# Reshaping a nanobody against ribosomal protein uL23

The surface this nanobody covered was a hydrophobic patch edged with charges, formed by helices, strands and loops of large ribosomal subunit protein uL23 from Planctomycetota.

Target sequence: MRDPRQIVLRPLLNEKGELLKQRVRAYPFEVAVSATKIEIRNAIEQIFDNVKVVAVRTMMRKGKMRRLRYKTGRTRHWKRALVFLSPDSTIDM

Starting nanobody: QVQLVESGGALVQPGGSLRLSCAASGFTIKDAKVRWYRQAPGKEREWVAGMDSFLNLASYEDSVKGRFTISRDDARNTVYLQMNSLKPEDTAVYYCNVEDRGNYWGQGTQVTVSS

Folding the sequences together gives this model.
Amino acid sequence: MRDPRQIVLRPLLNEKGELLKQRVRAYPFEVAVSATKIEIRNAIEQIFDNVKVVAVRTMMRKGKMRRLRYKTGRTRHWKRALVFLSPDSTIDM
Amino acid sequence: QVQLVESGGALVQPGGSLRLSCAASGFTIKDAKVRWYRQAPGKEREWVAGMDSFLNLASYEDSVKGRFTISRDDARNTVYLQMNSLKPEDTAVYYCNVEDRGNYWGQGTQVTVSS
């Protein structure tokens, strides 16, 4: 079993993330590109106490345009996960 | 030797606030999962709040959401529990728990909420 820290990389804390939590109880995270939905579920339940994951939705996202020295380039593609929790579970983001 | 020392428990009136502290020695809490538990007289010890060291995100038991806040100060090697809007049902001995390569407990601090 991989280290949860290698699977779940960071929370995505923005206004859209707050609306998703309120409306559909979905918690957005950046995850390892190689992570499976099962690995993501297990990692979240291992990282957070008293949390039950009922579904995971993943999607690939384009990298960000940025300056690299004297060139403009795109950073690596990354994977976003929406982690849906049972009604009695929450994560304070 | 690893040691956890809780402090800050007191008698308070309903609606009052307390801040509990848990000072760690013998290891650093920087990489540890930190938790608070409580045990009311005649009841089983129950989980109250937890915070992962990696993401610094917290989770809470339903009855304390919005009233309690777990936090950590890695520089002081200390875990906190800010308790607001206290109710008589919050009366319990509060225990700090730290998990790293071992599972460590403090001795507990008494919180009593009564008018």

Every structure and every effect on binding came from computation, not measurement. Numbering ran sequentially along each chain, without an antibody scheme. Each trial was built on the running best and compared with it, and all substitutions were in the binder.

## Tryptophan in place of Lys33, tyrosine in place of Phe54

Lys33, in CDR1, formed a salt bridge with target Asp49 and hydrogen-bonded to the backbone of Gln46 and Ile47. Phe54, in CDR2, rested on target Arg5 and Leu9. Here the pair lowered predicted binding. No reliable pose emerged; losing the lysine's charge was one possible cause.

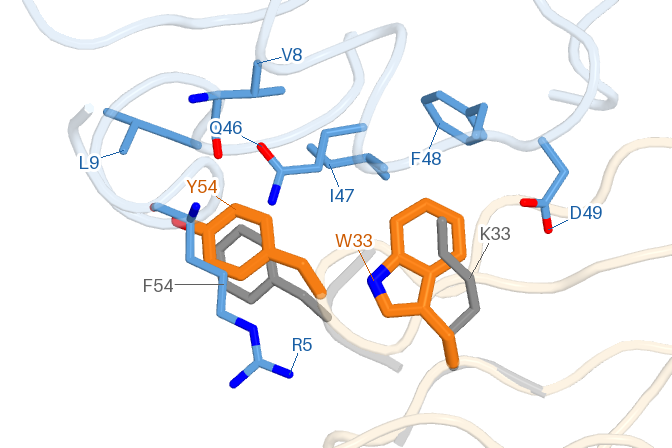
Trp33 and Tyr54 (orange) over the old side chains (gray), overlaid on the earlier pose near target Arg5, Leu9 and Asp49 (blue). In every panel, a dashed line is a polar contact in that particular model; the text goes by what most predictions agree on, which may be fewer bonds.

## Arginine in place of Lys33, serine in place of Ala58

Lys33 held target Asp49, while Ala58 made a backbone-to-backbone hydrogen bond with target Asp92. When introduced together, these substitutions impaired modelled binding. The pose was uncertain, so keeping the positive charge was not enough in this combination.

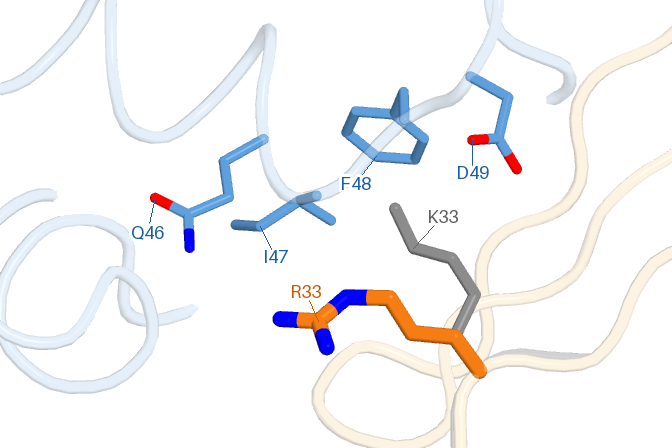
Arg33 overlaid on the earlier pose, near target Gln46, Ile47 and Asp49.

## Leucine in place of Ile29, tryptophan in place of Phe54

Ile29 had no stable partner, and Phe54 lay against target Arg5 and Leu9. This pair improved predicted affinity and became the running best. Leu29 made no lasting contact either. Trp54 kept Arg5 and hydrogen-bonded to the target's Val8 backbone, something phenylalanine's ring cannot do. That may have outweighed contacts lost by binder Leu57 and Ser59, though neither substitution was isolated.

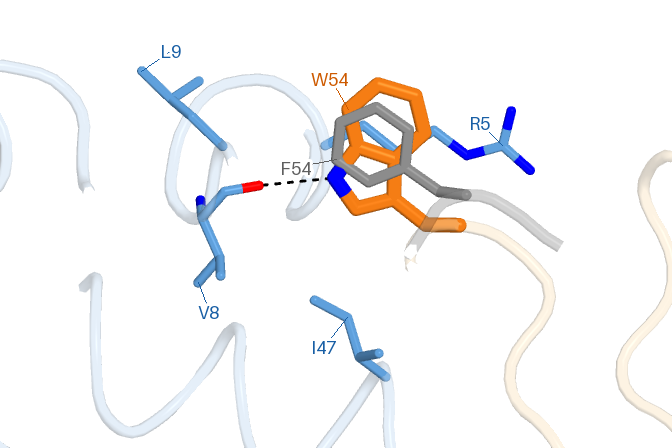
Trp54 beside target Arg5, Val8 and Leu9.

## Glutamine in place of Leu57

Leu57, in CDR2, nestled against target Pro11, Phe48 and Ile91. The computed call on glutamine was strongly unfavorable. No dependable pose was found, probably because a polar amide suited this oily patch poorly.

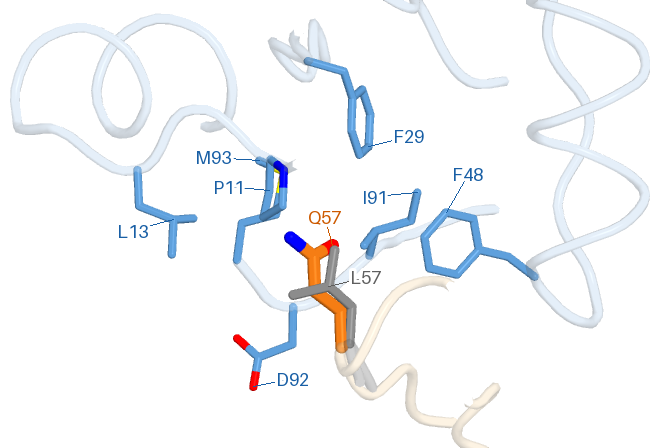
Gln57 overlaid on the earlier pose, near target Pro11, Phe48 and Ile91.

## Asparagine in place of Arg35, serine in place of Leu57

Arg35 formed a second salt bridge with target Asp49, and Leu57 covered the hydrophobic patch. It seemed that the pair left predicted affinity far lower. The binder had no clear placement, perhaps because it gave up charge and nonpolar bulk at once.

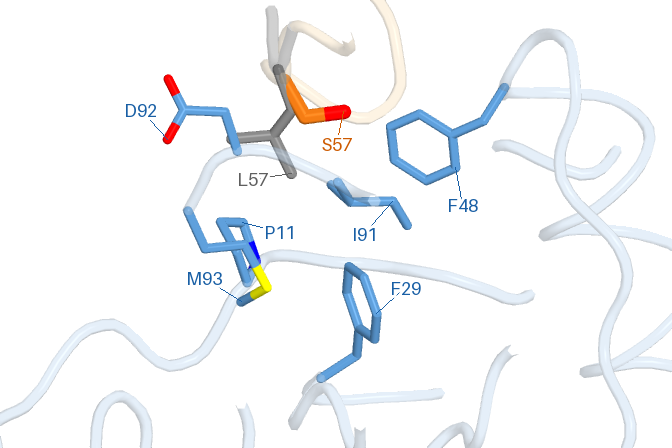
Ser57 overlaid on the earlier pose, near target Pro11, Phe48 and Ile91.

## Asparagine in place of Asp31

Asp31, in CDR1, formed a salt bridge with target Arg5. Here asparagine kept predicted binding about steady, and the running best stood. Asn31 only grazed Arg5, suggesting that this bridge contributed little.

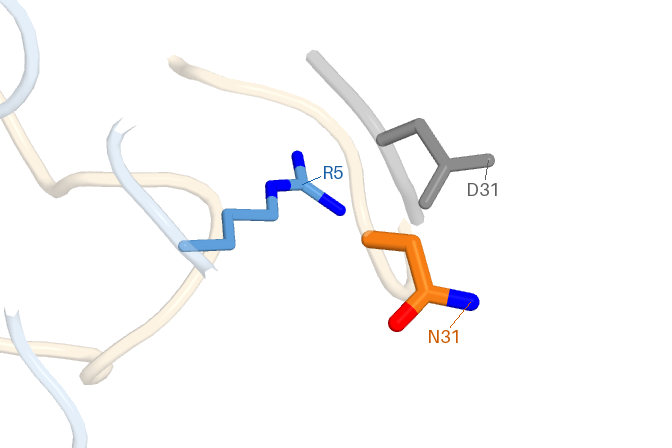
Asn31 near target Arg5.

## Glycine in place of Asp52, isoleucine in place of Leu57

Asp52 leaned on target Ile47 and Phe48, and Leu57 shared Phe48. In this binder, the pair severely impaired modelled binding. No convincing pose remained. Glycine may have loosened CDR2, or isoleucine's earlier branching may have fitted badly.

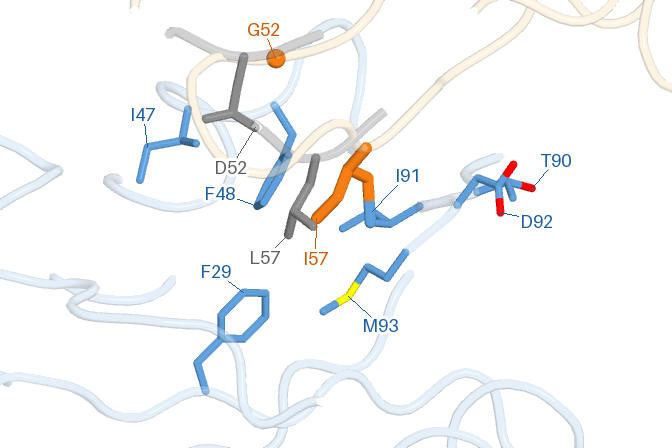
Gly52 and Ile57 near target Ile47, Phe48 and Ile91.

## Phenylalanine in place of Asp31, glycine in place of Leu57

Asp31 paired with target Arg5, and Leu57 met Pro11, Phe48 and Ile91. These substitutions greatly weakened predicted affinity. The pose was unresolved. Glycine would have left the patch bare, although the new phenylalanine could also have contributed.

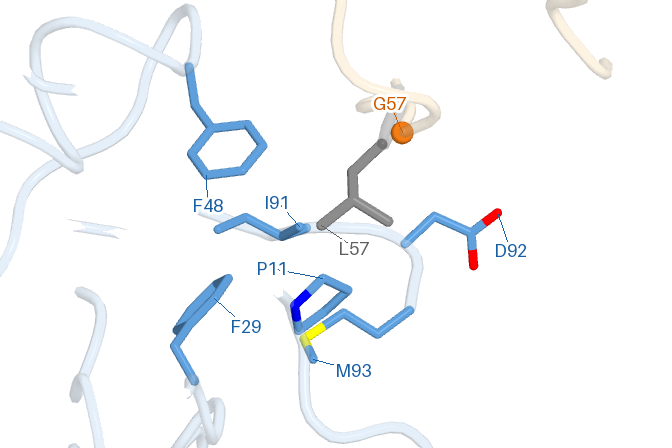
Gly57 overlaid on the earlier pose, near target Pro11, Phe48 and Ile91.

## Serine in place of Thr28, alanine in place of Asp52

Thr28 had no regular partner, while Asp52 sat against target Ile47 and Phe48. The computed call was favorable, and both substitutions joined the running best. Ser28 stayed clear and Ala52 merely brushed Ile47, but their neighbors shifted. Binder Trp47 hydrogen-bonded to target Asp49, Trp54 reached Ile47, and Leu55 exchanged Phe29 for Val8. Removing a charge from beside nonpolar residues plausibly helped, though it was not tested alone.

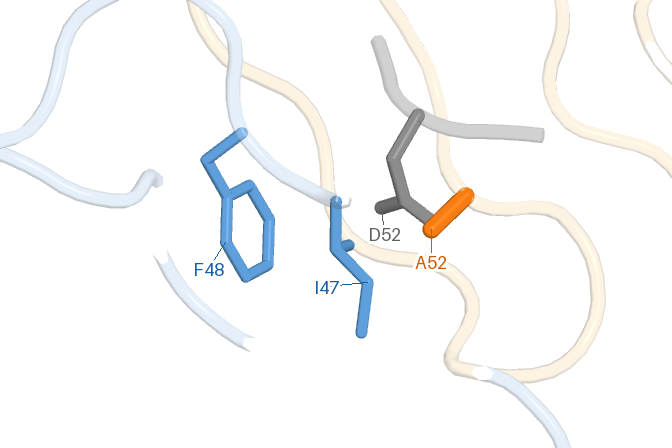
Ala52 beside target Ile47 and Phe48.

## Methionine in place of Ser53

Ser53 by now had no persistent contact with the target. Methionine appeared to leave predicted affinity higher, and it was carried forward. Met53 found no steady partner either, so the contacts did not explain the gain.

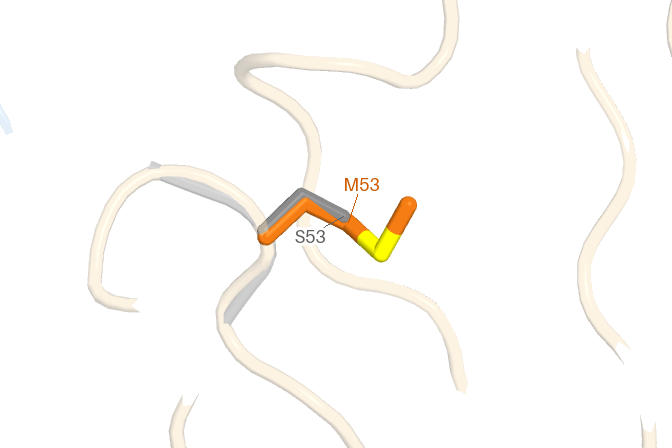
Met53, with no target residue close enough to be drawn.

## Aspartate in place of Leu57, asparagine in place of Ser59

Leu57 now touched target Pro11, Phe29, Phe48, Ile91 and Met93, while Ser59 skimmed Phe48, Asp49 and Thr90. Here the pair sharply lowered predicted binding. No trustworthy pose appeared, and burying a carboxylate in that patch would likely have been costly.

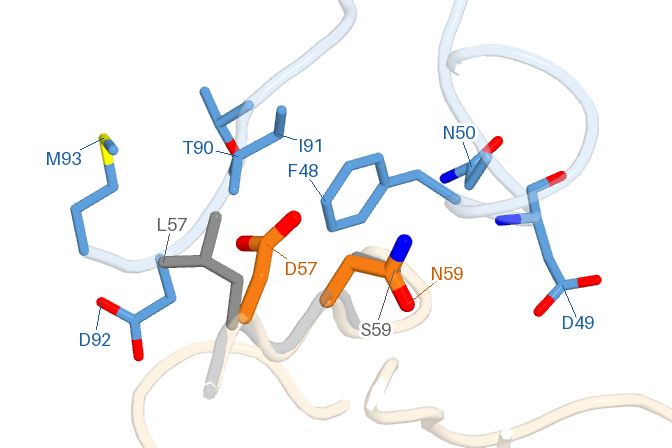
Asp57 and Asn59 overlaid on the earlier pose, near target Phe48, Asp49 and Ile91.

## Isoleucine in place of Leu55, asparagine in place of Ser59

Leu55 spanned target Val8, Arg10, Pro11, Ile47 and Phe48, whereas Ser59 made only glancing contacts. Once introduced, the pair impaired modelled binding. Asn59 settled against Phe48 and hydrogen-bonded to the Asp49 backbone, but Ile55 kept only Pro11 and Phe48, and binder Trp54 lost its bond to Val8. Those losses apparently outweighed the gains.

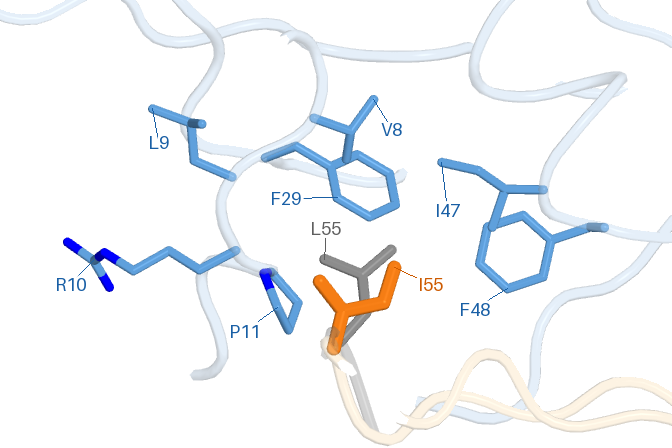
Ile55 near target Val8, Pro11 and Phe48.

## Lysine in place of Arg35, aspartate in place of Trp54

Arg35 bridged to target Asp49, and Trp54 lay on Arg5 and Ile47 while bonding to Val8. This combination greatly weakened predicted affinity. Lys35 scarcely reached Asp49, and binder Leu55 slipped off target Val8 and Arg10. Asp54 gained a salt bridge with Arg5, which seemingly could not make up for the lost ring and arginine.

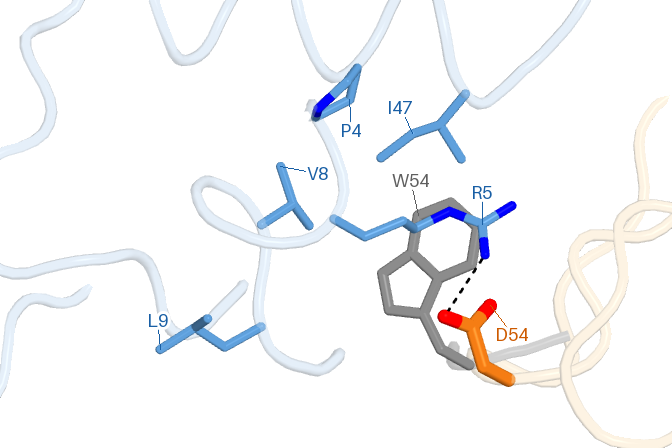
Asp54 near target Arg5, Val8 and Ile47.

## Phenylalanine in place of Leu55

Leu55 stretched from target Val8 across to Phe48. The computed call on phenylalanine was neutral, and leucine stayed. Phe55 gained Leu9 but dropped Phe48, while binder Trp54 lost its hydrogen bond and binder Asp100 its salt bridge with target Arg5. The ring's broad coverage may have offset those losses.

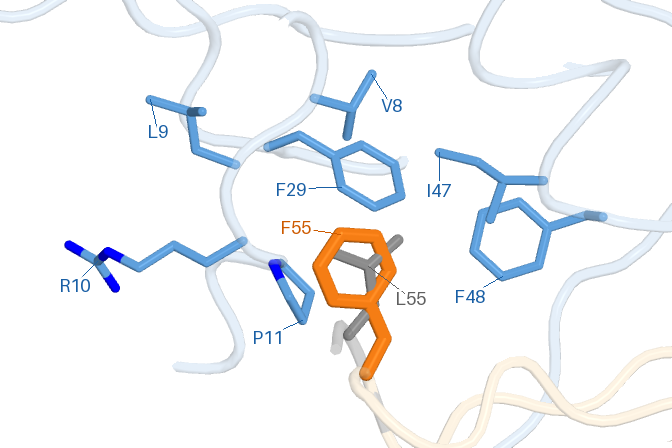
Phe55 near target Val8, Leu9, Arg10 and Pro11.

## Valine in place of Leu55, glycine in place of Asp100

Leu55 covered the nonpolar surface around target Pro11, and Asp100, in CDR3, paired with target Arg5. It seemed that these substitutions left predicted affinity much lower. Val55 retained only Pro11, and Gly100 hardly met Arg5. Since the phenylalanine variant had tolerated losing that bridge, valine's short reach was the likelier cause, though unproven.

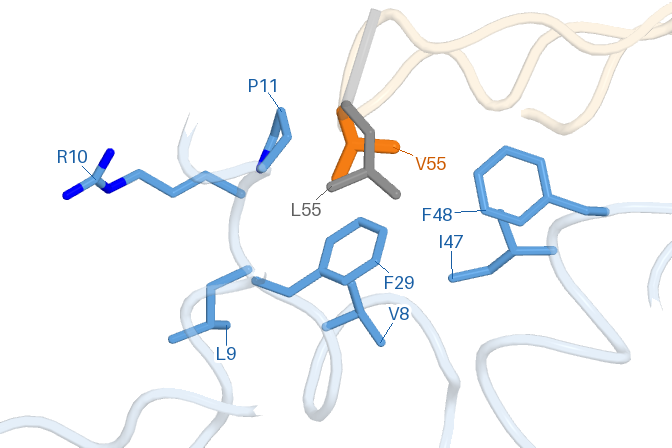
Val55 near target Val8, Pro11 and Phe48.

## Glutamate in place of Arg35

Arg35 lay against target Asp49 in a salt bridge. Here glutamate lowered predicted binding steeply. Glu35 brought a negative charge close to Asp49, and binder Lys33 lost its bond to the target's Ile47 backbone. Attraction had presumably turned into repulsion.

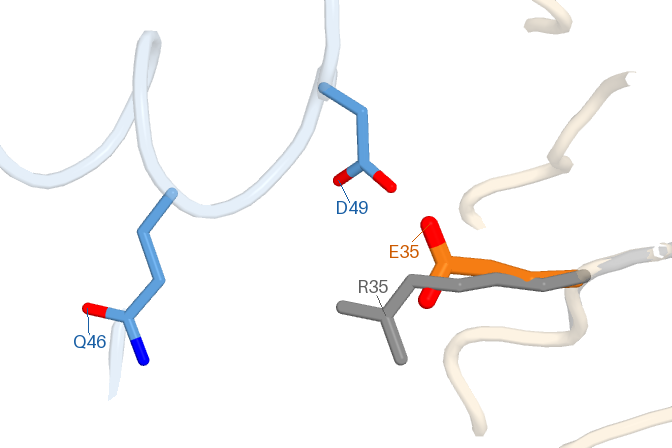
Glu35 near target Gln46 and Asp49.

## Asparagine in place of Asp31, phenylalanine in place of Leu57

Asp31 now met target Arg5 through a backbone hydrogen bond, and Leu57 filled the hydrophobic patch. Introduced together, the substitutions badly impaired modelled binding. Asn31 kept its bond, and Phe57 kept all of leucine's partners while adding target Leu13, so the contacts offered no explanation. Asn31 had been neutral earlier, which hinted that the ring fitted poorly.

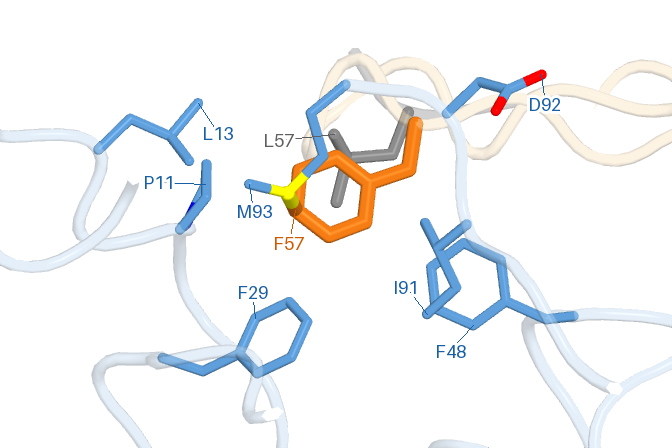
Phe57 among target Pro11, Leu13, Phe29, Phe48 and Met93.

## Histidine in place of Trp54

Trp54 rested on target Arg5 and Ile47 and bonded to the Val8 backbone. Histidine left predicted affinity about as it was, and tryptophan stayed. His54 preserved these interactions, suggesting that a ring with an NH donor mattered more than its size.

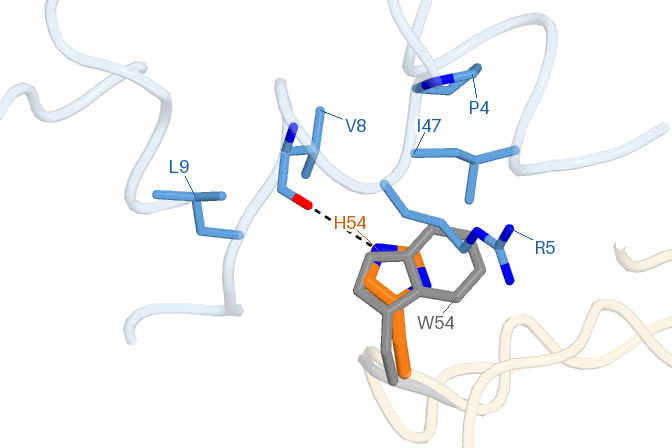
His54 beside target Arg5, Val8 and Ile47.

## Tyrosine in place of Arg35, histidine in place of Ser59

Arg35 held target Asp49, and Ser59 lightly touched Phe48, Asp49 and Thr90. The computed call was strongly unfavorable. Tyr35 still touched Asp49, and His59 lay against Phe48 and bonded to the Asp49 backbone. But both salt bridges to Asp49 vanished, along with hydrogen bonds from binder Lys33 and Trp47. Packing apparently could not replace that polar network.

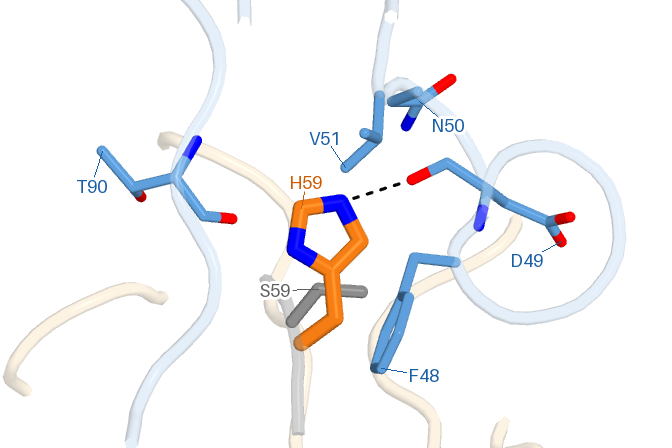
His59 near target Phe48, Asp49 and Thr90.

## What the predictions favored

The overall best carried Ser28, Leu29, Ala52, Met53 and Trp54. Its predicted binding was far better than the starting design's, with moderate confidence in the interface.

Final nanobody: QVQLVESGGALVQPGGSLRLSCAASGFSLKDAKVRWYRQAPGKEREWVAGMAMWLNLASYEDSVKGRFTISRDDARNTVYLQMNSLKPEDTAVYYCNVEDRGNYWGQGTQVTVSS

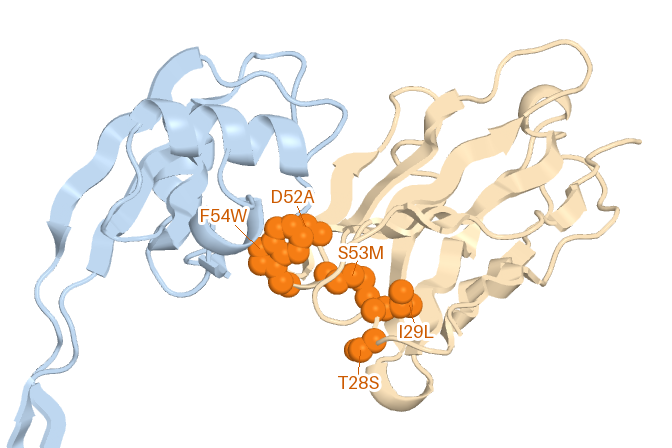
The final complex, with the target pale blue, the binder pale orange and the changed side chains as orange spheres.

The predictions favored positive charge around target Asp49, from binder Lys33 and Arg35, with a hydrogen bond from Trp47. On the hydrophobic patch around target Pro11 and Phe48, they favored leucine at binder position 57 and leucine or phenylalanine at 55. Position 54 suited tryptophan or histidine, a ring able to bond to the target's Val8 backbone.

Alanine at 52 and methionine at 53 accompanied predicted gains with little direct contact. At the edges, binder Ala58 and Tyr60 met target Asp92, Lys65 met Thr90, and Asp31 and Asp100 met Arg5, where salt bridges seemed less important.

The predictions argued against negative charge near target Asp49, polar residues at binder position 57, and valine or isoleucine at 55. Every variant replacing Lys33, Arg35 or Leu57 was predicted to bind less well, though most also carried a second substitution.